Nanobody Recognition of a Streptomyces DHHA1 Domain

The target was a DHHA1 domain-containing protein from Streptomyces, and the sequence used may represent a single domain of it.

Target sequence: ATDVDGTLVVTATTDGDARALALAVRERLPATRPGVVVVGSPAGERATLVAAVNGAARSAGRDASALVKRLLDGRGGGSPELAQGGGIPSDRLPGTLDSVPALLFRA

Starting nanobody (VHH) sequence: QVQLQESGGGLVQAGGSLRLSCAVSGSTSDIDQYDWYRQAPGKQRELVASLESDGRTKYADSVKGRFTITRDNAKNTVYLQMNSLKPEDTAVYYCHAQSLLDLEYLIRIFYWGQGTQVTVSS

Structure prediction before any mutation:
């Protein structure tokens, strides 16, 4: 059901404050559509991911902590609305972000 | 906002062909890539074909030489021509679009269609 509700997925990359960017992007999404935001922040050889979901996405069953853990093989954590984790190689960050839209569907 | 609506799915014998269509509406000027994905029951949704705005295409190894992605800009429609279909191609096929809105932060928004069923009988 959630896939047909027009879930918006937004990804971004910054060498700055990934949490701040994720929150800013989430606030700009329409409140009536499920929205999922994932921001990557490379720092040298390693990168951090931050995931944020809006209220509509929460109502549709999306969980930011679960998403981060799926992206990071069980690592990371936070709340259902906002989560983060690190330790991915920076050169894998683009592919990791590209995988997010499809990962929202179970496999 | 971008809306994607697939059509053209159905039941076909192995070895046959189908053409899927994806009607694209809304604010399409920022779209820089169209994709087709598919998902079989119990499997992960997988990329099948991609078409970038500069005309470059990519295909999953399992469909190379059999599937072709094209776009008709006048009709705002993206197609997937599927030839030499096999039972393993059975899946729900999804149109997918990507917009690149910001080059400094690489902000991308992704859109999904609702899917169309393709069933290939042996």
């Amino acid at each position: 059901a959630t896939d047909v509700d027009g879930t918006l997925v937004v990804t971004a990359t910054t060498d700055g404050d990934a949490r701040a960017l994720a929150l800013a992007v989430r606030e700009r999404l329409p409140a009536t559509r499920p929205g999922v935001v994932v921001v990557g922040s490379p720092a040298g050889e390693r990168a951090t991911l931050v995931a944020a979901v809006n209220g509509a996405a929460r109502s549709a069953g999306r969980d930011a902590s679960a998403l981060v853990k799926r992206l990071l093989d069980g690592r990371g954590g936070g709340s259902p609305e906002l989560a983060q984790g690190g330790g991915i190689p920076s050169d894998r960050l683009p592919g990791t972000l590209d995988s997010v839209p499809a990962l929202l569907f179970r496999a | 906002q971008v809306q994607l609506q697939e059509s053209g799915g159905g039941l076909v014998q192995a070895g046959g062909s189908l053409r899927l269509s994806c009607a694209v509406s809304g604010s399409t000027s920022d779209i820089d890539q169209y994709d087709w994905y598919r998902q079989a029951p119990g499997k992960q949704r997988e990329l099948v074909a991609s078409l970038e705005s500069d005309g470059r295409t990519k295909y999953a190894d399992s469909v190379k030489g059999r599937f072709t992605i094209t776009r008709d800009n006048a009709k705002n429609t993206v197609y997937l021509q599927m030839n030499s279909l096999k039972p393993e191609d059975t899946a729900v096929y999804y149109c997918h679009a990507q917009s690149l809105l910001d080059l400094e932060y690489l902000i991308r928004i992704f859109y999904w269609g609702q899917g169309t069923q393709v069933t290939v009988s042996s």

The site comprised a target strand running from Leu8 to Thr13, nearby helical residues including Leu21 and Pro101, and the tail around Phe105. The nanobody's CDR3 loop lay along the strand, with backbone hydrogen bonds from its Tyr105, Arg108 and Phe110 to target Thr13, Thr11 and Val9, respectively. Its framework residues Arg45 and Trp112 rested against target Phe105.

Every structure and effect described here was computed rather than measured. Nanobody numbering is sequential along the chain. Each variant was made from, and compared with, the best design up to that point, called the reference.

(1) Y111F made for a better predicted binder of the target. In CDR3, Tyr111 had leaned on target Leu8, whereas phenylalanine, the same ring without its hydroxyl, made no steady contact. The contacts did not explain the gain. This variant became the reference.

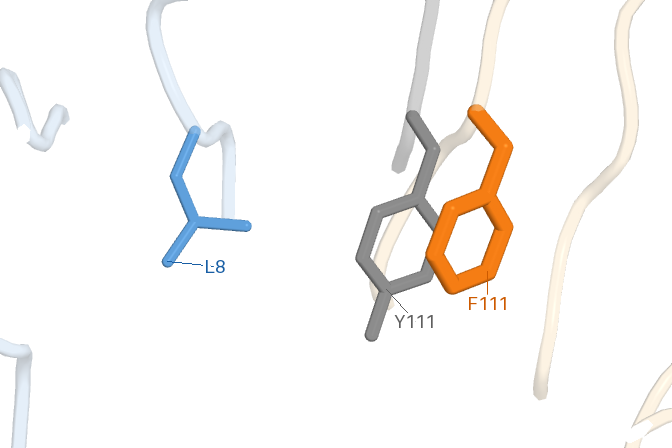
Y111F beside target Leu8, with the old side chain in gray, the new one in orange and target residues in blue. These views use one predicted model apiece and draw its polar contacts as dashes; the text counts only contacts that most of the models share.

(2) In terms of predicted binding, Y105G+L106I was a long step backward. In CDR3, Tyr105 had paired its backbone with target Thr13 and covered Thr14 and Leu21, while binder Leu106 lay against Thr13. The variant could not be placed reliably on the target. Glycine removes the ring and frees the backbone, and isoleucine branches close to it, so either could have unsettled the loop.

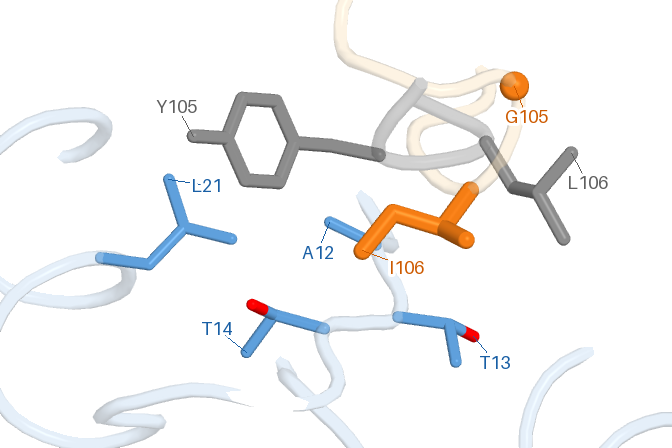
Y105G+L106I laid onto the earlier design's pose, near target Ala12, Thr13, Thr14 and Leu21.

(3) Under H96Y+F110L, the computed affinity fell steeply. Both positions belong to CDR3: His96 had only grazed target Pro101, while Phe110 had nestled against target Val9, Thr11 and Pro101. No dependable binding mode emerged. Losing the flat ring at 110 was a plausible cause, though this variant could not separate it from the added bulk at 96.

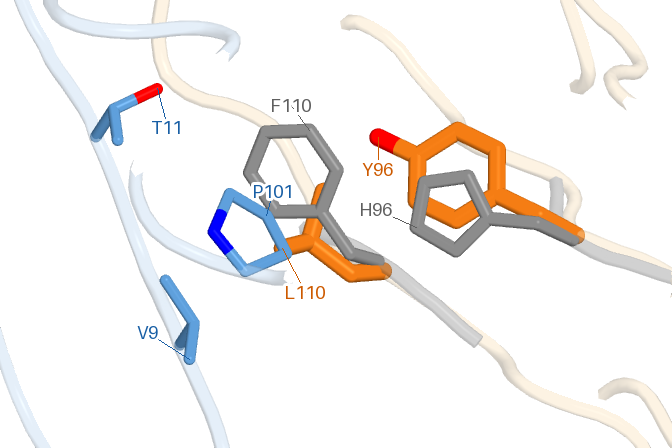
H96Y+F110L laid onto the earlier design's pose, near target Val9, Thr11 and Pro101.

(4) For the R108H+I109V variant, predicted binding deteriorated sharply. Binder Arg108 had paired its backbone with target Thr11, and binder Ile109 had touched target Leu8. With both side chains shortened, the loop's position became uncertain. Backbone pairing is in principle open to histidine too, so the contacts alone did not account for so large a loss.

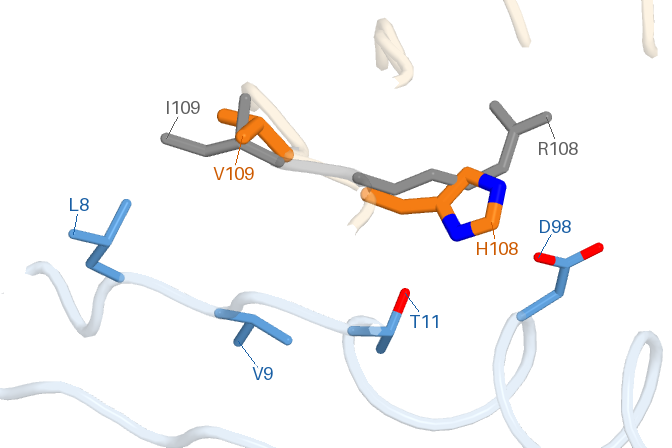
R108H+I109V laid onto the earlier design's pose, near target Leu8, Val9, Thr11 and Asp98.

(5) In the F110Y variant, the modelled association with the target was stronger than in the reference. Tyrosine kept the phenylalanine's packing on target Val9, Thr11 and Pro101 and added hydrogen bonds to Thr11 and Asp98. Its hydroxyl apparently suited a spot where nonpolar surface meets polar partners. This variant, carrying Phe111 and Tyr110, became the reference.

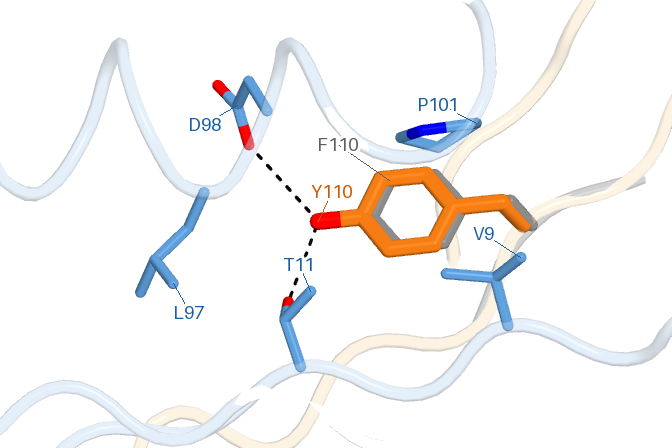
F110Y among target Val9, Thr11, Leu97, Asp98 and Pro101.

(6) The binder was altered by Y110L, and its predicted grip was greatly loosened. Leucine could offer neither the flat face that Tyr110 had set against target Val9, Thr11 and Pro101 nor its hydrogen bonds to Thr11 and Asp98. The complex had no trustworthy arrangement. Hydrophobicity alone seemed insufficient, and this change by itself could have accounted for the loss in variant 3.

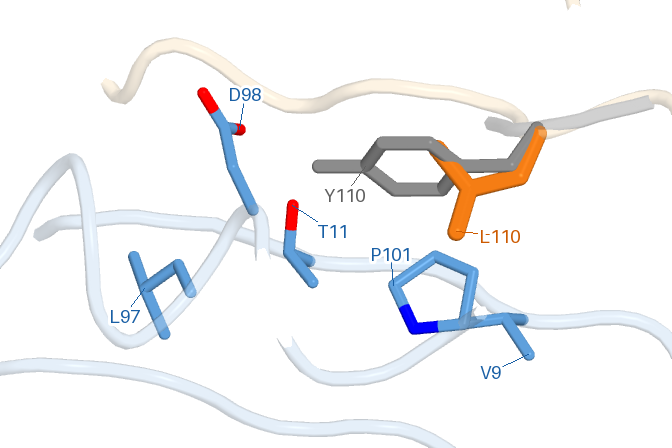
Y110L laid onto the earlier design's pose, near target Val9, Thr11, Leu97, Asp98 and Pro101.

(7) Y110W made for a far worse binder in the prediction. The packing and hydrogen bonds of binder Tyr110 gave way to an uncertain placement. Tryptophan is aromatic, but it is wider and presents its hydrogen-bond donor differently, so it probably fitted poorly between the target's strand and Pro101.

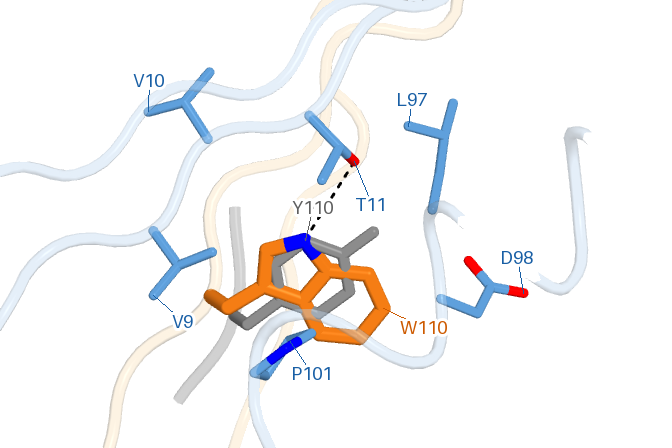
Y110W among target Val9, Val10, Thr11, Leu97, Asp98 and Pro101.

(8) For computed binding, Y105F was neither a gain nor a loss. Like the tyrosine, the binder's new phenylalanine paired its backbone with target Thr13 and covered Thr14 and Leu21. The hydroxyl therefore appeared dispensable here, in contrast to its benefit at position 110. The reference kept its tyrosine.

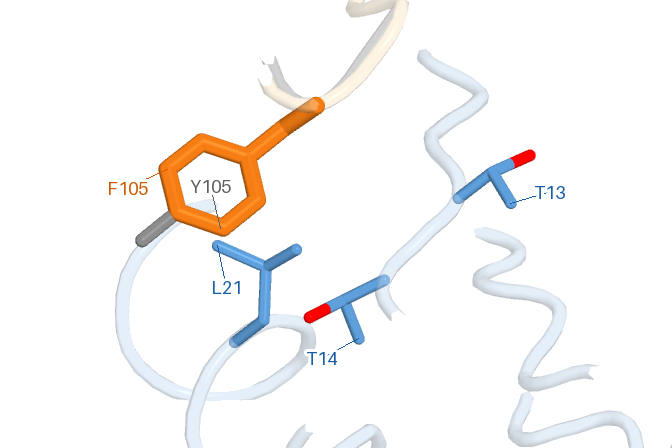
Y105F beside target Thr13, Thr14 and Leu21.

(9) Under I109A, the predicted affinity moved downward. In this reference, binder Ile109 had rested on target Val10, whereas alanine only brushed Val9. Binder Tyr110 gained a backbone hydrogen bond to target Val9, but this did not compensate. A methyl group was probably too small to cover this nonpolar stretch of the strand.

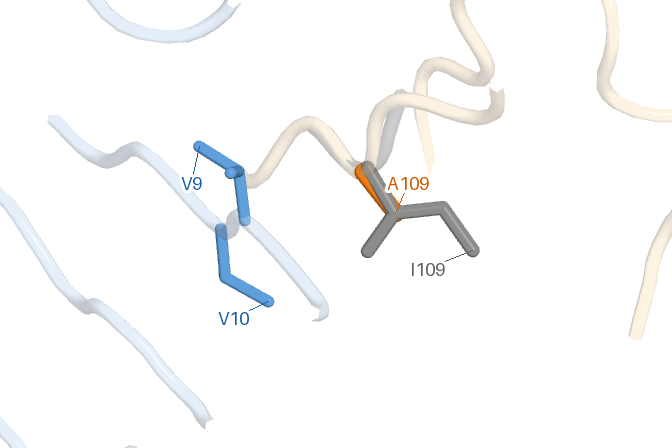
I109A beside target Val9 and Val10.

(10) For the R108A+Y110F variant, binding was expected to deteriorate severely. Binder Arg108 had been backbone-paired with target Thr11 and Tyr110 hydrogen-bonded to Thr11 and Asp98, but the variant found no convincing position. Because Phe110 had supported a defined complex earlier, suspicion fell partly on the loss of arginine, although that change was not tested alone.

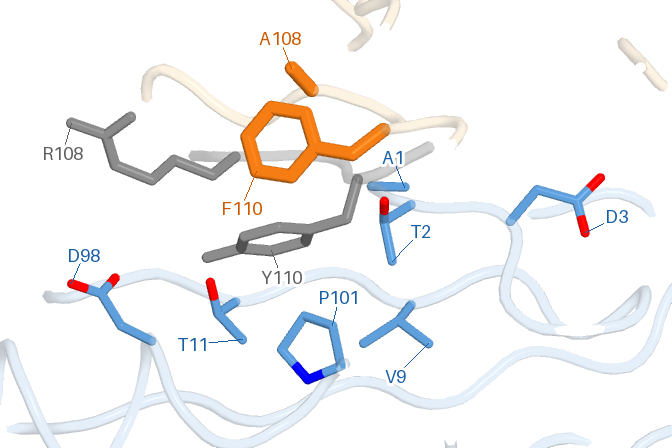
R108A+Y110F with target residues including Val9, Thr11, Asp98 and Pro101.

(11) In the Y110S variant, the predicted association was weaker than in the reference. Serine still touched target Pro101 and made a backbone hydrogen bond with Val9, but it lost the ring's packing on Val9 and Thr11 and the hydrogen bonds to Thr11 and Asp98. Framework Gln44 gained a hydrogen bond to the backbone of target Phe105. Serine cost less than leucine or tryptophan had, perhaps because an underfilled space is easier to tolerate than an ill-fitting side chain.

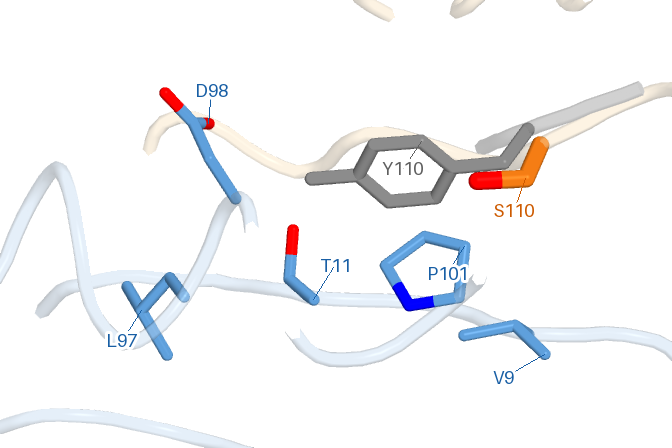
Y110S among target Val9, Thr11, Leu97, Asp98 and Pro101.

(12) The binder was altered by Q33R+Q98R, and its modelled grip was tightened. Gln33 in CDR1 had made no steady contact, and Gln98 in CDR3 had scarcely reached target Asp98. Both arginines formed salt bridges with that aspartate, and binder Arg33 and Tyr110 now also packed against it. Framework Gln44 gained a hydrogen bond to the backbone of target Phe105. Long, positive side chains plausibly complemented the carboxylate, though their separate shares were unknown. This variant became the reference, adding both arginines to Tyr110 and Phe111.

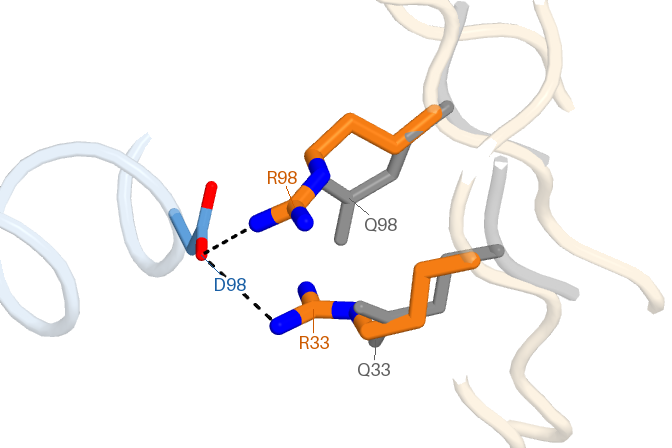
Q33R+Q98R around target Asp98.

(13) F111Y made for an essentially unchanged binder in the prediction. Neither ring at binder position 111 held a steady contact with the target. Reversing the change from variant 1 thus cost nothing evident, suggesting that phenylalanine's advantage depended on the surrounding design. Phe111 was retained.

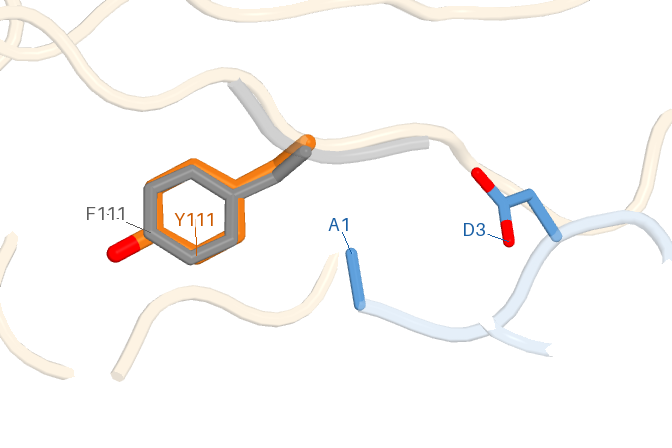
F111Y near target Ala1 and Asp3.

(14) In terms of predicted binding, L106Y was level with the reference. Binder Leu106 had lain against target Thr13, whereas tyrosine only skimmed Thr11, Ala12 and Thr13. Framework Gln39 also lost its hydrogen bond to the backbone of target Arg106. The position seemed to accept a larger side chain without profiting from it, and leucine stayed.

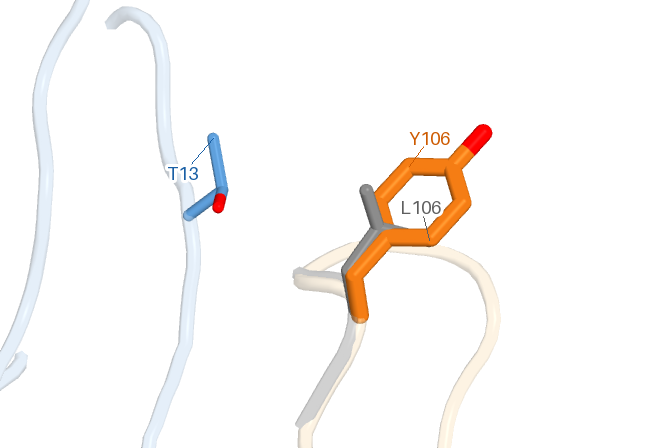
L106Y beside target Thr13.

(15) Under I109V, the computed affinity did not move appreciably. Binder Ile109 had packed against target Leu8, and valine settled on Val10 instead. Together with the alanine result, this suggested that a branched nonpolar side chain sufficed. It also pointed toward R108H as the likelier cause of the loss in variant 4, although the background differed. Ile109 was kept.

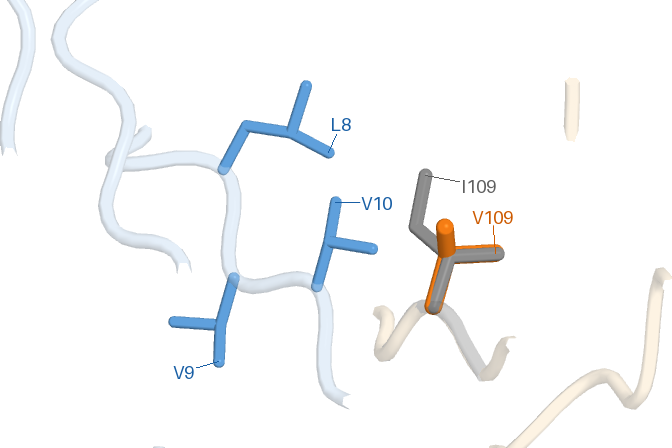
I109V beside target Leu8, Val9 and Val10.

(16) For the Y105S+Y110R variant, predicted binding worsened drastically. The changes removed the binder ring covering target Thr14 and Leu21 and the one lying on Val9, Thr11, Asp98 and Pro101. No reliable complex was obtained. Arginine at 110 might in principle pair with target Asp98, but it would also bring charge onto a partly nonpolar surface. Either change could have been responsible.

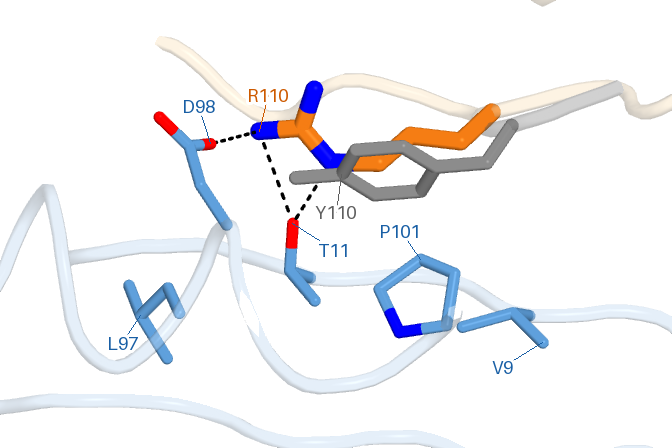
Y110R among target Val9, Thr11, Leu97, Asp98 and Pro101.

(17) In the R33W+R98G variant, the modelled association was far weaker than in the reference. Neither new residue contacted the target steadily, the salt bridges to target Asp98 vanished, and the nanobody shifted. Its Tyr37 and Gln44 lost contact with target Ala102, its Gln39 and Gln44 found other partners in the target's tail, and its Val2 backbone bonded to the target's own Arg33. The arginine pair had probably helped to fix the orientation, although tryptophan's bulk or glycine's flexibility could have added to the damage.

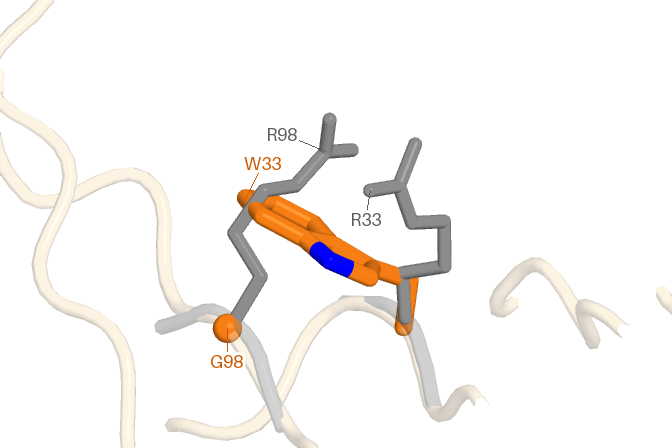
R33W+R98G with the old binder laid onto the new pose, and no target residue close enough to be drawn.

(18) The binder was altered by L106F+R108D, and its expected grip was much loosened. Binder Leu106 had touched target Thr13 and Arg108 had paired with the backbone of Thr11, but the variant had no well-defined placement. Since tyrosine had been tolerated at 106, aspartate was the likelier culprit. It reverses the charge and generally favors strand conformations poorly.

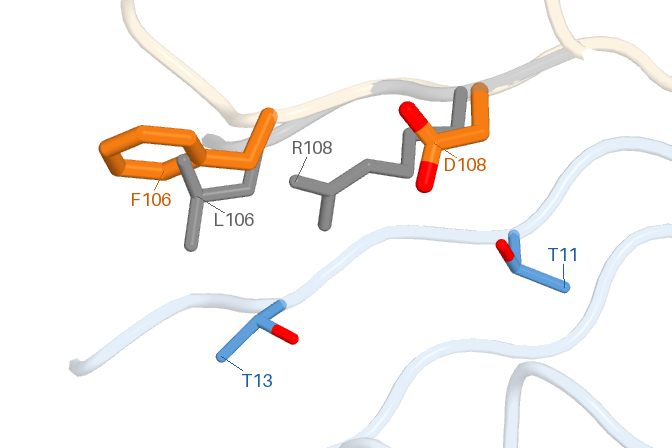
L106F+R108D beside target Thr11 and Thr13.

(19) R108K+Y110H made for a much poorer predicted binder. Lysine preserved the backbone pairing with target Thr11. Histidine kept the packing on target Val9 and Pro101 and a hydrogen bond to Thr11, and it paired with the Val9 backbone, but it lost Asp98 and the packing on Thr11. Binder Arg33 stopped packing on target Asp98, and framework hydrogen bonds to the target's tail were lost or rearranged. The shorter ring may have failed to span strand and helix, though a cost from lysine could not be excluded.

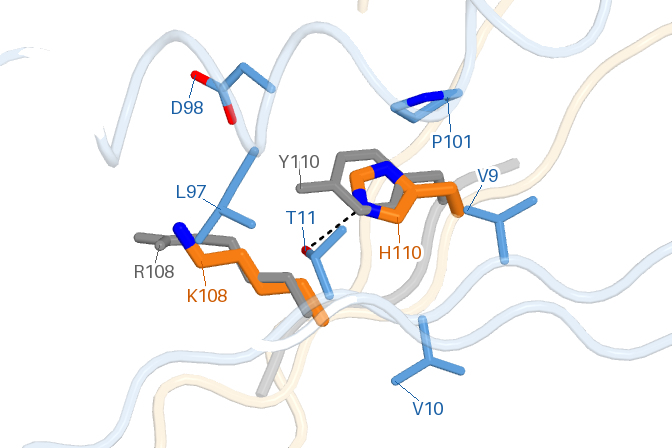
R108K+Y110H among target Val9, Val10, Thr11, Leu97, Asp98 and Pro101.

The best design overall was variant 12, carrying Q33R+Q98R+F110Y+Y111F. It was predicted to bind far better than the starting nanobody, with a confidently modelled interface.

Final sequence: QVQLQESGGGLVQAGGSLRLSCAVSGSTSDIDRYDWYRQAPGKQRELVASLESDGRTKYADSVKGRFTITRDNAKNTVYLQMNSLKPEDTAVYYCHARSLLDLEYLIRIYFWGQGTQVTVSS

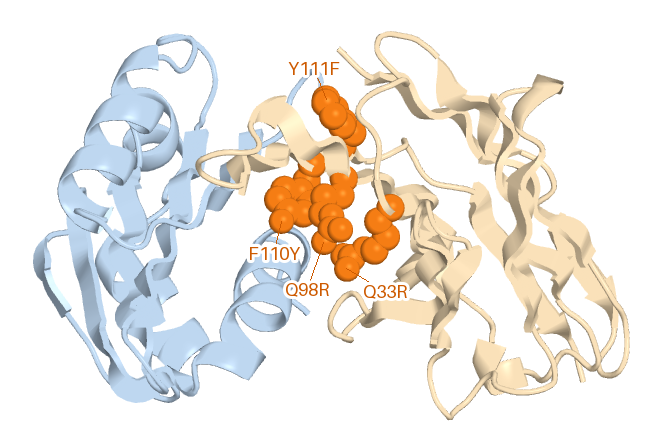
The whole final complex, with the target in pale blue, the binder in pale orange and the side chains that differ from the start as orange spheres.

The predictions favored a CDR3 loop paired with the target's strand through the backbones of binder residues 105 and 108. At binder position 110, tyrosine was the best residue tried, combining a ring against target Val9, Thr11 and Pro101 with hydrogen bonds to Thr11 and Asp98. Arginines at binder positions 33 and 98, tested only together, supplied positive charge for that same aspartate. In the framework, Tyr37, Gln39, Gln44, Arg45 and Trp112 held the target from Pro101 to Arg106, but they were never varied.

Elsewhere on the binder, the predictions accepted tyrosine or phenylalanine at 105, over target Thr14 and Leu21, and isoleucine or valine at 109, against target Leu8 or Val10. Position 106 tolerated leucine or tyrosine, and 111 ultimately took either phenylalanine or tyrosine. The predictions argued against leucine, tryptophan or serine at 110, alanine at 109, and removal of the arginine pair. They also counseled keeping Arg108 and a ring at 105, since every variant lacking either fared far worse, though always in company with a second change.